# Substitutions in a minibinder against FAD synthase

The target is an archaeal FAD synthase.

Target sequence: MVRVMATGVFDILHPGHVLFLREARKLGDELVVVVARDSTVERLKHKPIMNEDIRRFMVESLKPVDRAVLGHKDDMYKTVEDVRPDIIVLGYDQKFDEKEIEEECRKRGIKVKVVRLKKYGDSDLNGTRKIIFKIVDRVDDLYAKDRNS

Starting binder: GRSEEDDDEEREREQMIRFAEVQIAFLEEFLQEAREDAANGKGDESEVELLEEVIDQFRDALKRAKQ

Predicted structure:
């Protein structure tokens, strides 16, 4: 039984996210996705458009995903200890060093292999950016309606 | 009657459903563009199939959440 772990924000899901998770699932028998908490994302960049519960729910509904969990706020390796994966999968643009993750896990008694996936599709990013601008406007409208409800 | 915790859970569930429906609508825009690209010989039919599957998966999840 090979457990694969992938991590990310997964704010507004787009084809690139879905393809990434499908490829990650192919590496093992079970895919656990760790969704970053709102507080973690805010500390590193901007507040997510979708809150962590929505992001986890949407990720968990995808066929290749066996389980989605919220990550630990302070230490990603605590999440690794909880999930106990055999393989940690990185996207092509995630700012982690594969060997550094493997070494830190080894110091904690965790044997993992880190695999970085390739970028898939050239045109997806350009179309995705245009659609993301549309999404931001419509999500703002949705939040305003909920406040008035 | 229902407790305050039950009412809060129902409200949060309904909000999650509404936001999930927005996400589906945007995936449908991606699908429309992918279909047009494929029809014009510029696209990848596998992307169309991927988007169709994902939208179906989200619709199934929402159906269960509404029960």
């Amino acid at each position: 039984m090979v457990r694969v772990m992938a991590t990310g924000v997964f704010d507004i899901l787009h084809p690139g996210h879905v393809l990434f998770l499908r490829e990650a699932r192919k590496l093992g028998d079970e895919l656990v996705v760790v969704v970053a908490r709102d507080s973690t994302v805010e500390r590193l960049k901007h507040k997510p458009i979708m809150n962590e519960d929505i992001r986890r729910f949407m990720v968990e509904s995808l066929k290749p995903v066996d389980r989605a969990v919220l990550g630990h706020k302070d230490d990603m390796y605590k999440t690794v200890e909880d999930v106990r994966p055999d393989i940690i999968v990185l996207g092509y643009d995630q700012k982690f060093d594969e060997k550094e993750i493997e070494e830190e896990c080894r110091k904690r008694g965790i044997k993992v292999k880190v695999v970085r996936l390739k970028k898939y599709g050239d045109s997806d990013l350009n179309g995705t950016r245009k659609i993301i601008f549309k999404i931001v406007d419509r999500v703002d409208d949705l939040y305003a309606k909920d406040r008035n409800s | 009657g229902r407790s305050e915790e039950d009412d809060d859970e129902e409200r949060e569930r309904e909000q999650m459903i509404r936001f999930a429906e927005v996400q589906i609508a945007f995936l449908e825009e991606f699908l429309q563009e992918a279909r047009e690209d494929a029809a014009n010989g510029k696209g990848d039919e596998s992307e169309v199939e991927l988007l169709e599957e994902v939208i179906d998966q989200f619709r199934d999840a929402l159906k269960r959440a509404k029960q």

All structures are computed, and every verdict on binding rests on an interface prediction rather than a measurement.

## L27F

L27F, in helix 1, ranks far better than the starting design. Leu27 only grazes target Leu13, whereas Phe27 lies against Leu13, His14, Pro15 and Val18. The broader ring probably fills a largely nonpolar patch that leucine leaves open. This variant becomes the incumbent.

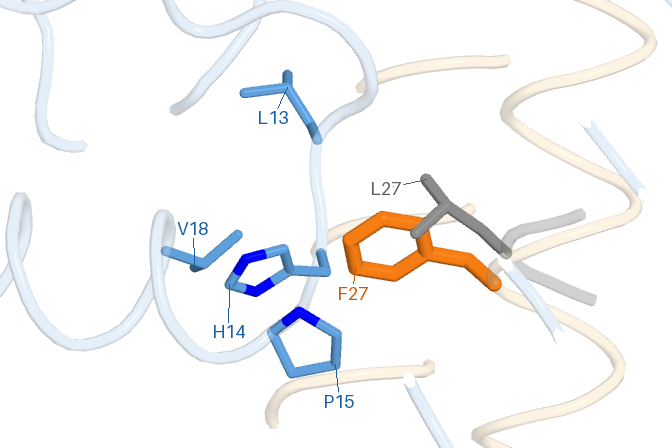
L27F beside target Leu13, His14, Pro15 and Val18, with the old side chain gray, the new orange and target residues blue. Here and below, any dashes link polar atoms that lie close in one sampled model; the text follows the consensus of the predictions, so the two can differ.

## V22R and L51K

With V22R and L51K, the binder is far less likely to bind, by the model. Val22 touches target Ile135, and Leu51, in helix 2, touches target Pro15. Charges may suit these nonpolar partners poorly, but the variant cannot be placed reliably.

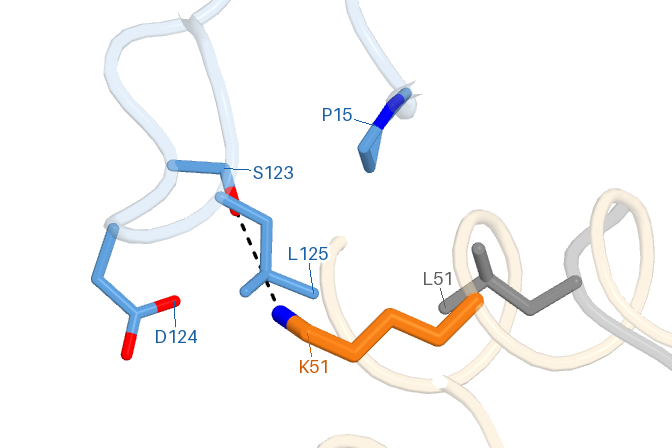
L51K with target Pro15, Ser123, Asp124 and Leu125.

## M16L

M16L, in helix 1, ranks worse than the incumbent. Both side chains meet target Ile54 and Phe57, so the contacts leave the decline unexplained.

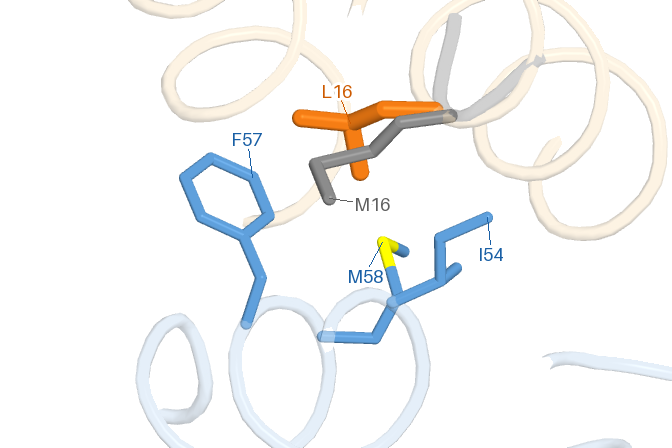
M16L near target Ile54, Phe57 and Met58, with the old binder overlaid on the new pose.

## F27Y, F30R and L51M

Combining F27Y, F30R and L51M gives a much worse ranking and no dependable binding geometry. All three original residues touch target Pro15, and binder Phe30 also reaches target His14, Thr128 and Ile131. Added polarity may disturb this cluster, though no substitution is isolated.

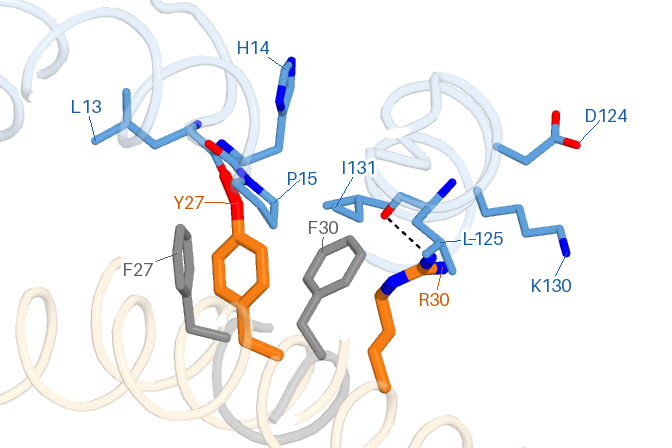
F27Y and F30R among target residues including Leu13, His14, Pro15 and Ile131.

## F26Y

The model finds F26Y less likely to bind. Phe26, in helix 1, nestles among target Ile12, Leu13, His14, Ile131, Ile132 and Ile135. Tyr26 merely brushes target Lys134, Ile135, Arg138 and Val139, suggesting that in this design the hydroxyl is awkward to accommodate.

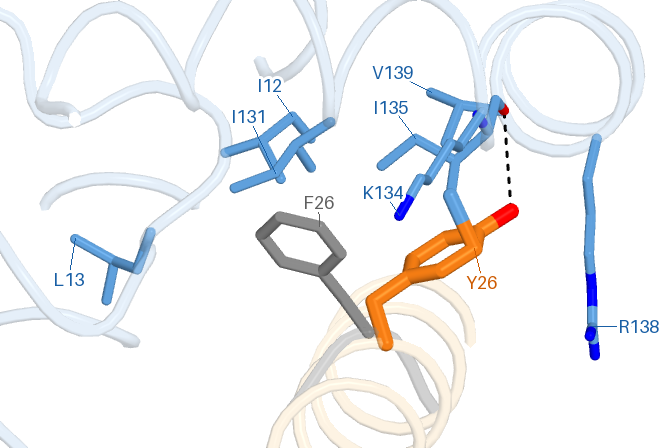
F26Y with target Ile12, Leu13, Ile131, Lys134, Ile135, Arg138 and Val139.

## M16L and F26Y

Together, M16L and F26Y rank far worse. Leu16 keeps methionine's partners, and Tyr26 stays near target Ile12, His14, Ile131 and Ile135, while binder Phe19 trades target Leu142 for Ile12. Each substitution is unfavorable alone, and their costs appear to accumulate.

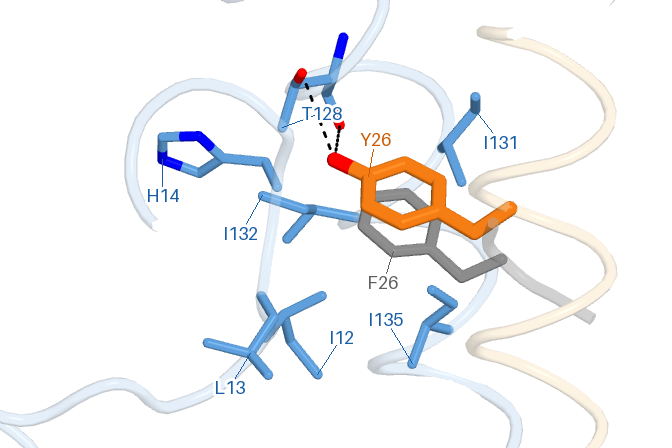
F26Y amid target residues including Ile12, His14, Thr128, Ile131 and Ile135.

## Q23Y and F26I

Pairing Q23Y with F26I makes predicted binding far less likely. Gln23, in helix 1, hydrogen-bonds to the backbone of target Leu13 and touches Ile12 and Met58. Tyrosine probably cannot reproduce that bond, and isoleucine removes the binder's neighboring ring, but the new contacts are uncertain.

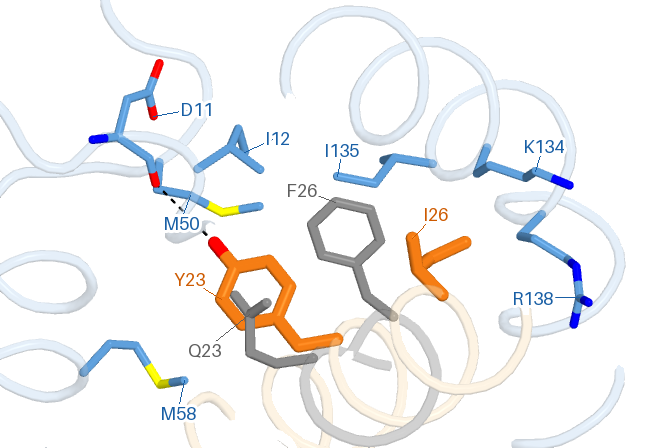
Q23Y and F26I near target residues including Ile12, Met58 and Ile135.

## V22L, L51Y and E53D

The variant bearing V22L, L51Y and E53D ranks better. Leu22 retains target Ile135 and extends to Arg138 and Leu142. Tyr51 still meets target Pro15, Asp53 gives up a marginal contact with target Lys63, and binder Met16 loses target Ile54. Leucine's longer reach is a plausible but unisolated source of the gain. All three substitutions enter the incumbent.

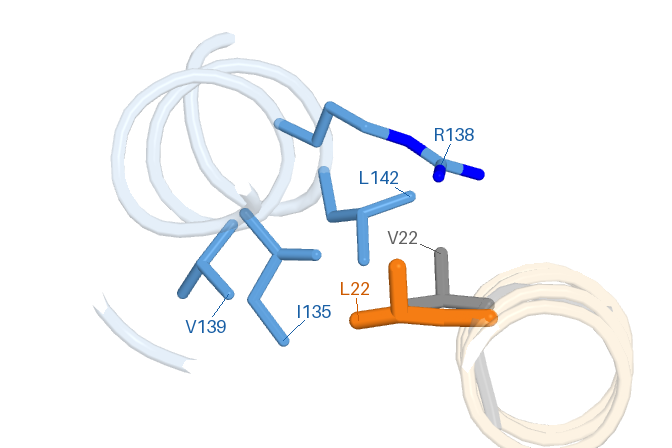
V22L with target Ile135, Arg138, Val139 and Leu142.

## F19M, F27Y and Q57L

F19M, F27Y and Q57L jointly rank far worse, with no trustworthy placement. In the incumbent, Phe19 lies among target Met50, Ile54, Val139, Leu142 and Tyr143, and Gln57 hydrogen-bonds to the backbone of target Lys63. Losing that ring and amide, or adding a hydroxyl at position 27, could each contribute.

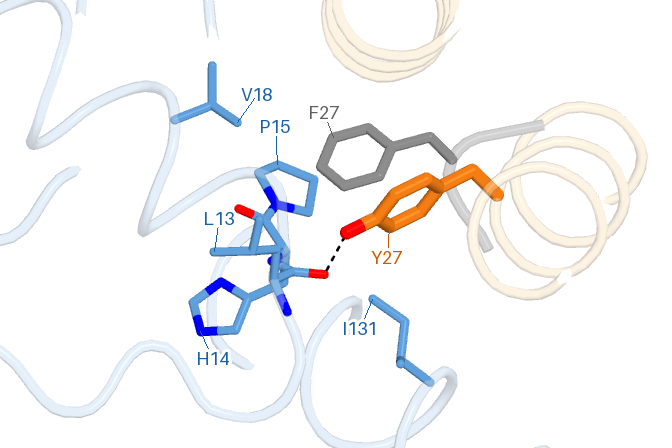
F27Y beside target Leu13, His14, Pro15, Val18 and Ile131.

## D8R, F26Y and Y51H

A binder with D8R, F26Y and Y51H is much less likely to bind, by the model. Position 8 has no stable partner either way, and His51 keeps target Pro15. The ring at 26 leaves target Ile12, Leu13, His14 and Ile131 to hydrogen-bond with the backbone of Lys134 and Ile135. Those bonds may not repay the lost packing.

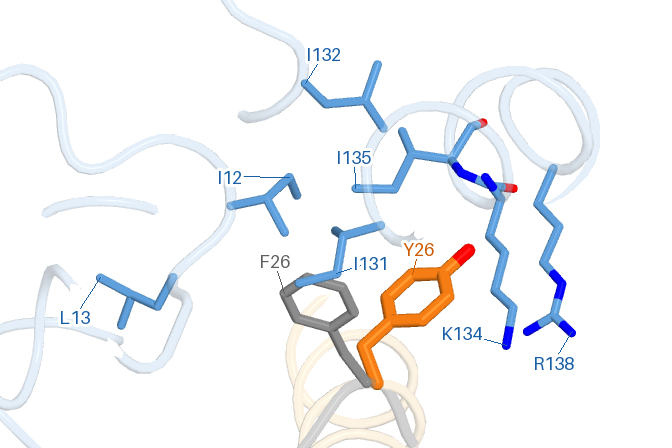
F26Y with target residues including Ile12, Leu13, Lys134 and Ile135.

## R11F, Q15E and F26E

The ranking is far worse with R11F, Q15E and F26E, and the binder's position is unresolved. The substitutions remove Arg11's salt bridge to target Asp146 and replace Gln15, which touches target Tyr143. They also put a carboxylate at the largely nonpolar site of binder Phe26, which is probably costly.

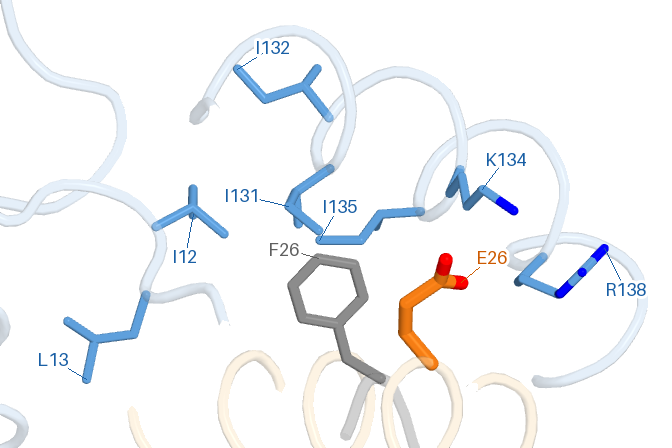
F26E near target residues including Ile12, Leu13, Ile131 and Ile135.

## L50F

L50F, in helix 2, leaves the ranking essentially unchanged. Phenylalanine keeps target Leu19 and Arg22 and adds Val18, but extra contact here brings no evident benefit. The incumbent retains Leu50.

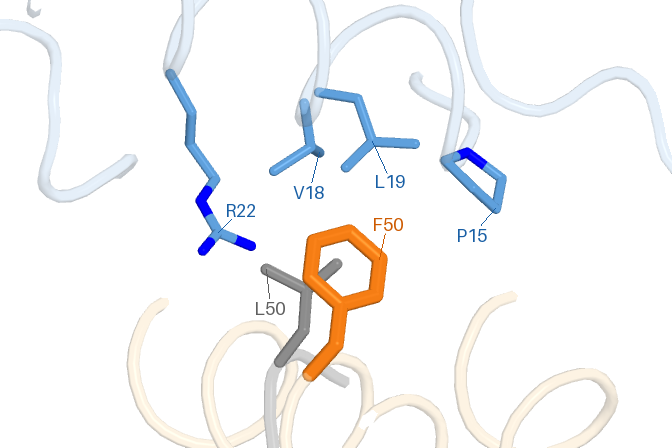
L50F with target Pro15, Val18, Leu19 and Arg22.

## R11E, F19Y and A25V

R11E, F19Y and A25V lower the modelled likelihood of binding. Glu11 loses the salt bridge to target Asp146, and position 25 still only skims target Arg138. Tyr19 gains a hydrogen bond to the backbone of target Ile49 but abandons Val139, Leu142 and Tyr143. Either loss could outweigh the new bond.

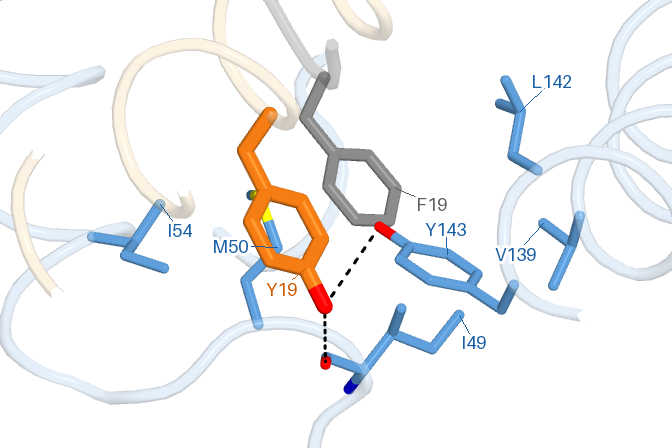
F19Y among target Ile49, Met50, Ile54, Val139, Leu142 and Tyr143.

## F27D and Y51F

F27D with Y51F ranks far worse. Phe51 adds target His14 to its Pro15 contact, but Asp27 keeps only a faint touch on target Leu13. Exchanging the well-seated ring for a short, charged side chain is the likelier cause.

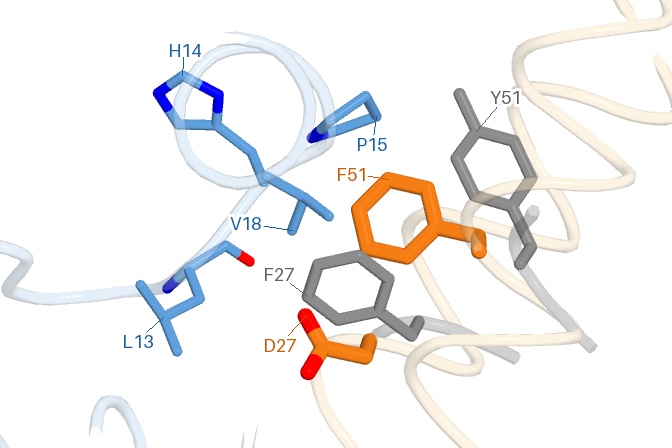
F27D and Y51F beside target Leu13, His14, Pro15 and Val18.

## E12L and R18F

With E12L and R18F, both in helix 1, the binder is more likely to bind, by the model. Glu12 has no lasting partner, whereas Leu12 rests on target Asp53 and Ile54. Phe18, like arginine, meets target Leu142. Binder Gln15 now hydrogen-bonds to target Asn51 and touches Ile54. Broader nonpolar coverage and this new bond may both help, and the pair joins the incumbent.

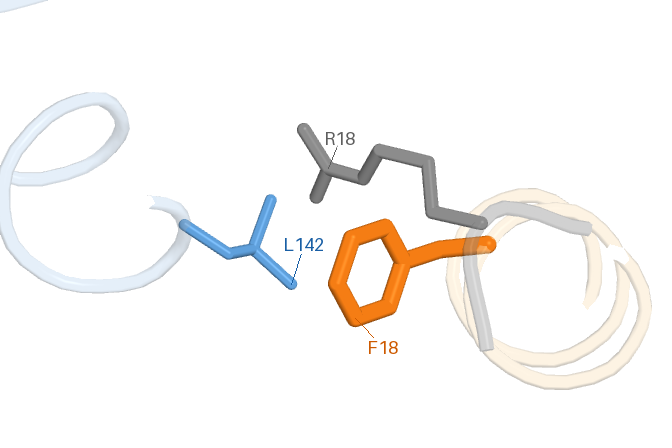
R18F with target Leu142.

## Q23Y

Q23Y alone ranks far worse, and no reliable complex emerges. This supports the inference that Gln23 matters for its fit against target Ile12 and Met58 and its hydrogen bond to the Leu13 backbone, which a bulky ring would struggle to match.

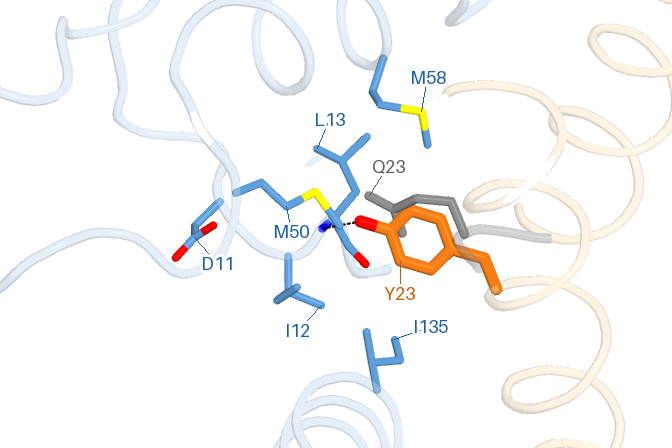
Q23Y near target Asp11, Ile12, Leu13, Met50, Met58 and Ile135.

## Q15I and E33A

Predicted binding becomes far less likely with Q15I and E33A. Ile15 preserves contact with target Ile54 but cannot hydrogen-bond to Asn51, while Ala33 loses only a glancing contact with target Ile131. The missing bond is the more plausible explanation, though it is not tested separately.

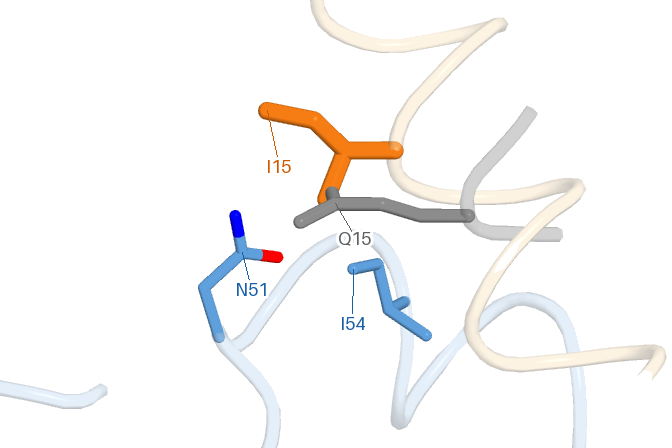
Q15I with target Asn51 and Ile54.

## E29D

E29D, in helix 1, ranks about level with the incumbent. The shorter aspartate loses contact with target Ile131 and the salt bridge to Lys134, so these interactions seem to contribute little. Glu29 stays in the binder.

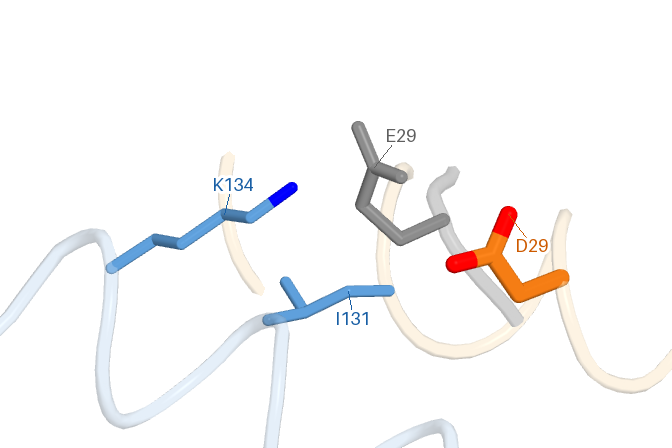
E29D beside target Ile131 and Lys134.

## F26Y and L50F

By the model, F26Y with L50F is about as likely to bind as the incumbent, and neither is adopted. Tyr26 holds target Ile12, His14 and Ile131 but loses Ile135, while Phe50 adds target Val18 and Arg22 to Leu19. The cost of tyrosine apparently depends on the surrounding binder sequence.

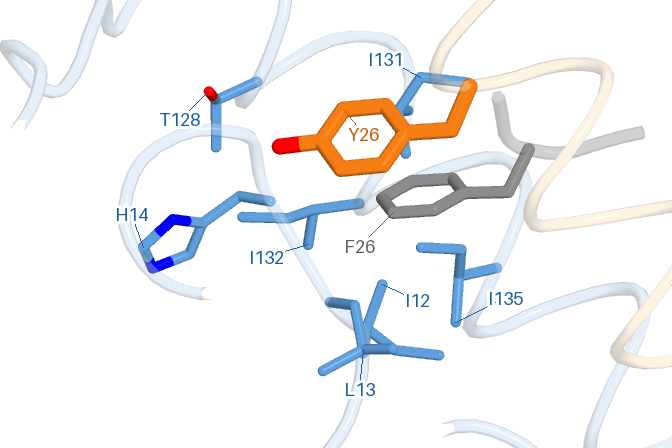
F26Y among target residues including Ile12, His14, Ile131 and Ile135.

## The final design and the target's preferences

The best design carries E12L, R18F, V22L, L27F, L51Y and E53D. It ranks far better than the start, and its interface is predicted with confidence.

Final binder: GRSEEDDDEERLREQMIFFAELQIAFFEEFLQEAREDAANGKGDESEVELYEDVIDQFRDALKRAKQ

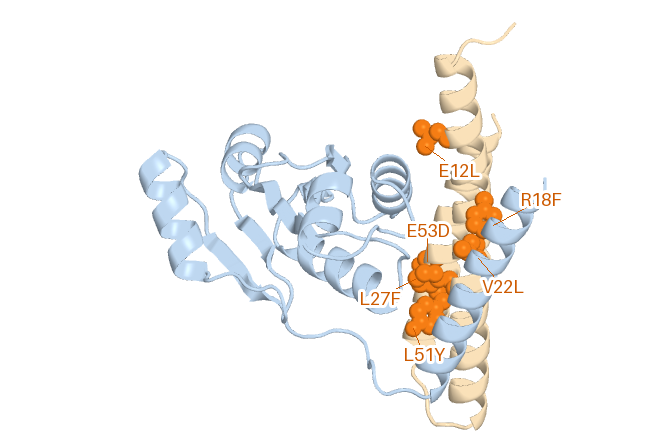
The final complex, with the target pale blue, the binder pale orange and side chains that differ from the start as orange spheres.

The predictions favor a hydrophobic face on helix 1. Phe27, against target Leu13, His14, Pro15 and Val18, provides the only gain traced to a single substitution. Phe26 spans target Ile12 and the helix bearing Ile131 and Ile135, Phe19 covers target Met50 and Ile54, and methionine is preferred to leucine at 16. Binder Leu12, Phe18 and Leu22 extend this face, although their support comes from combined substitutions.

Within the face, the predictions favor glutamine at 23 for the backbone of target Leu13, and probably at 15 for target Asn51. On helix 2, Tyr51, Val54 and Phe58 cover further nonpolar surface, and Gln57 bonds to the backbone of target Lys63, but none is tested alone. The binder tolerates aspartate at 29 and phenylalanine at 50.

The predictions disfavor tyrosine at 23 and variants that put charge at binder positions 22, 26, 27, 30 or 51. No variant with tyrosine at 19, 26 or 27 ranks better, even when it gains a hydrogen bond, so phenylalanine remains the favored ring at all three.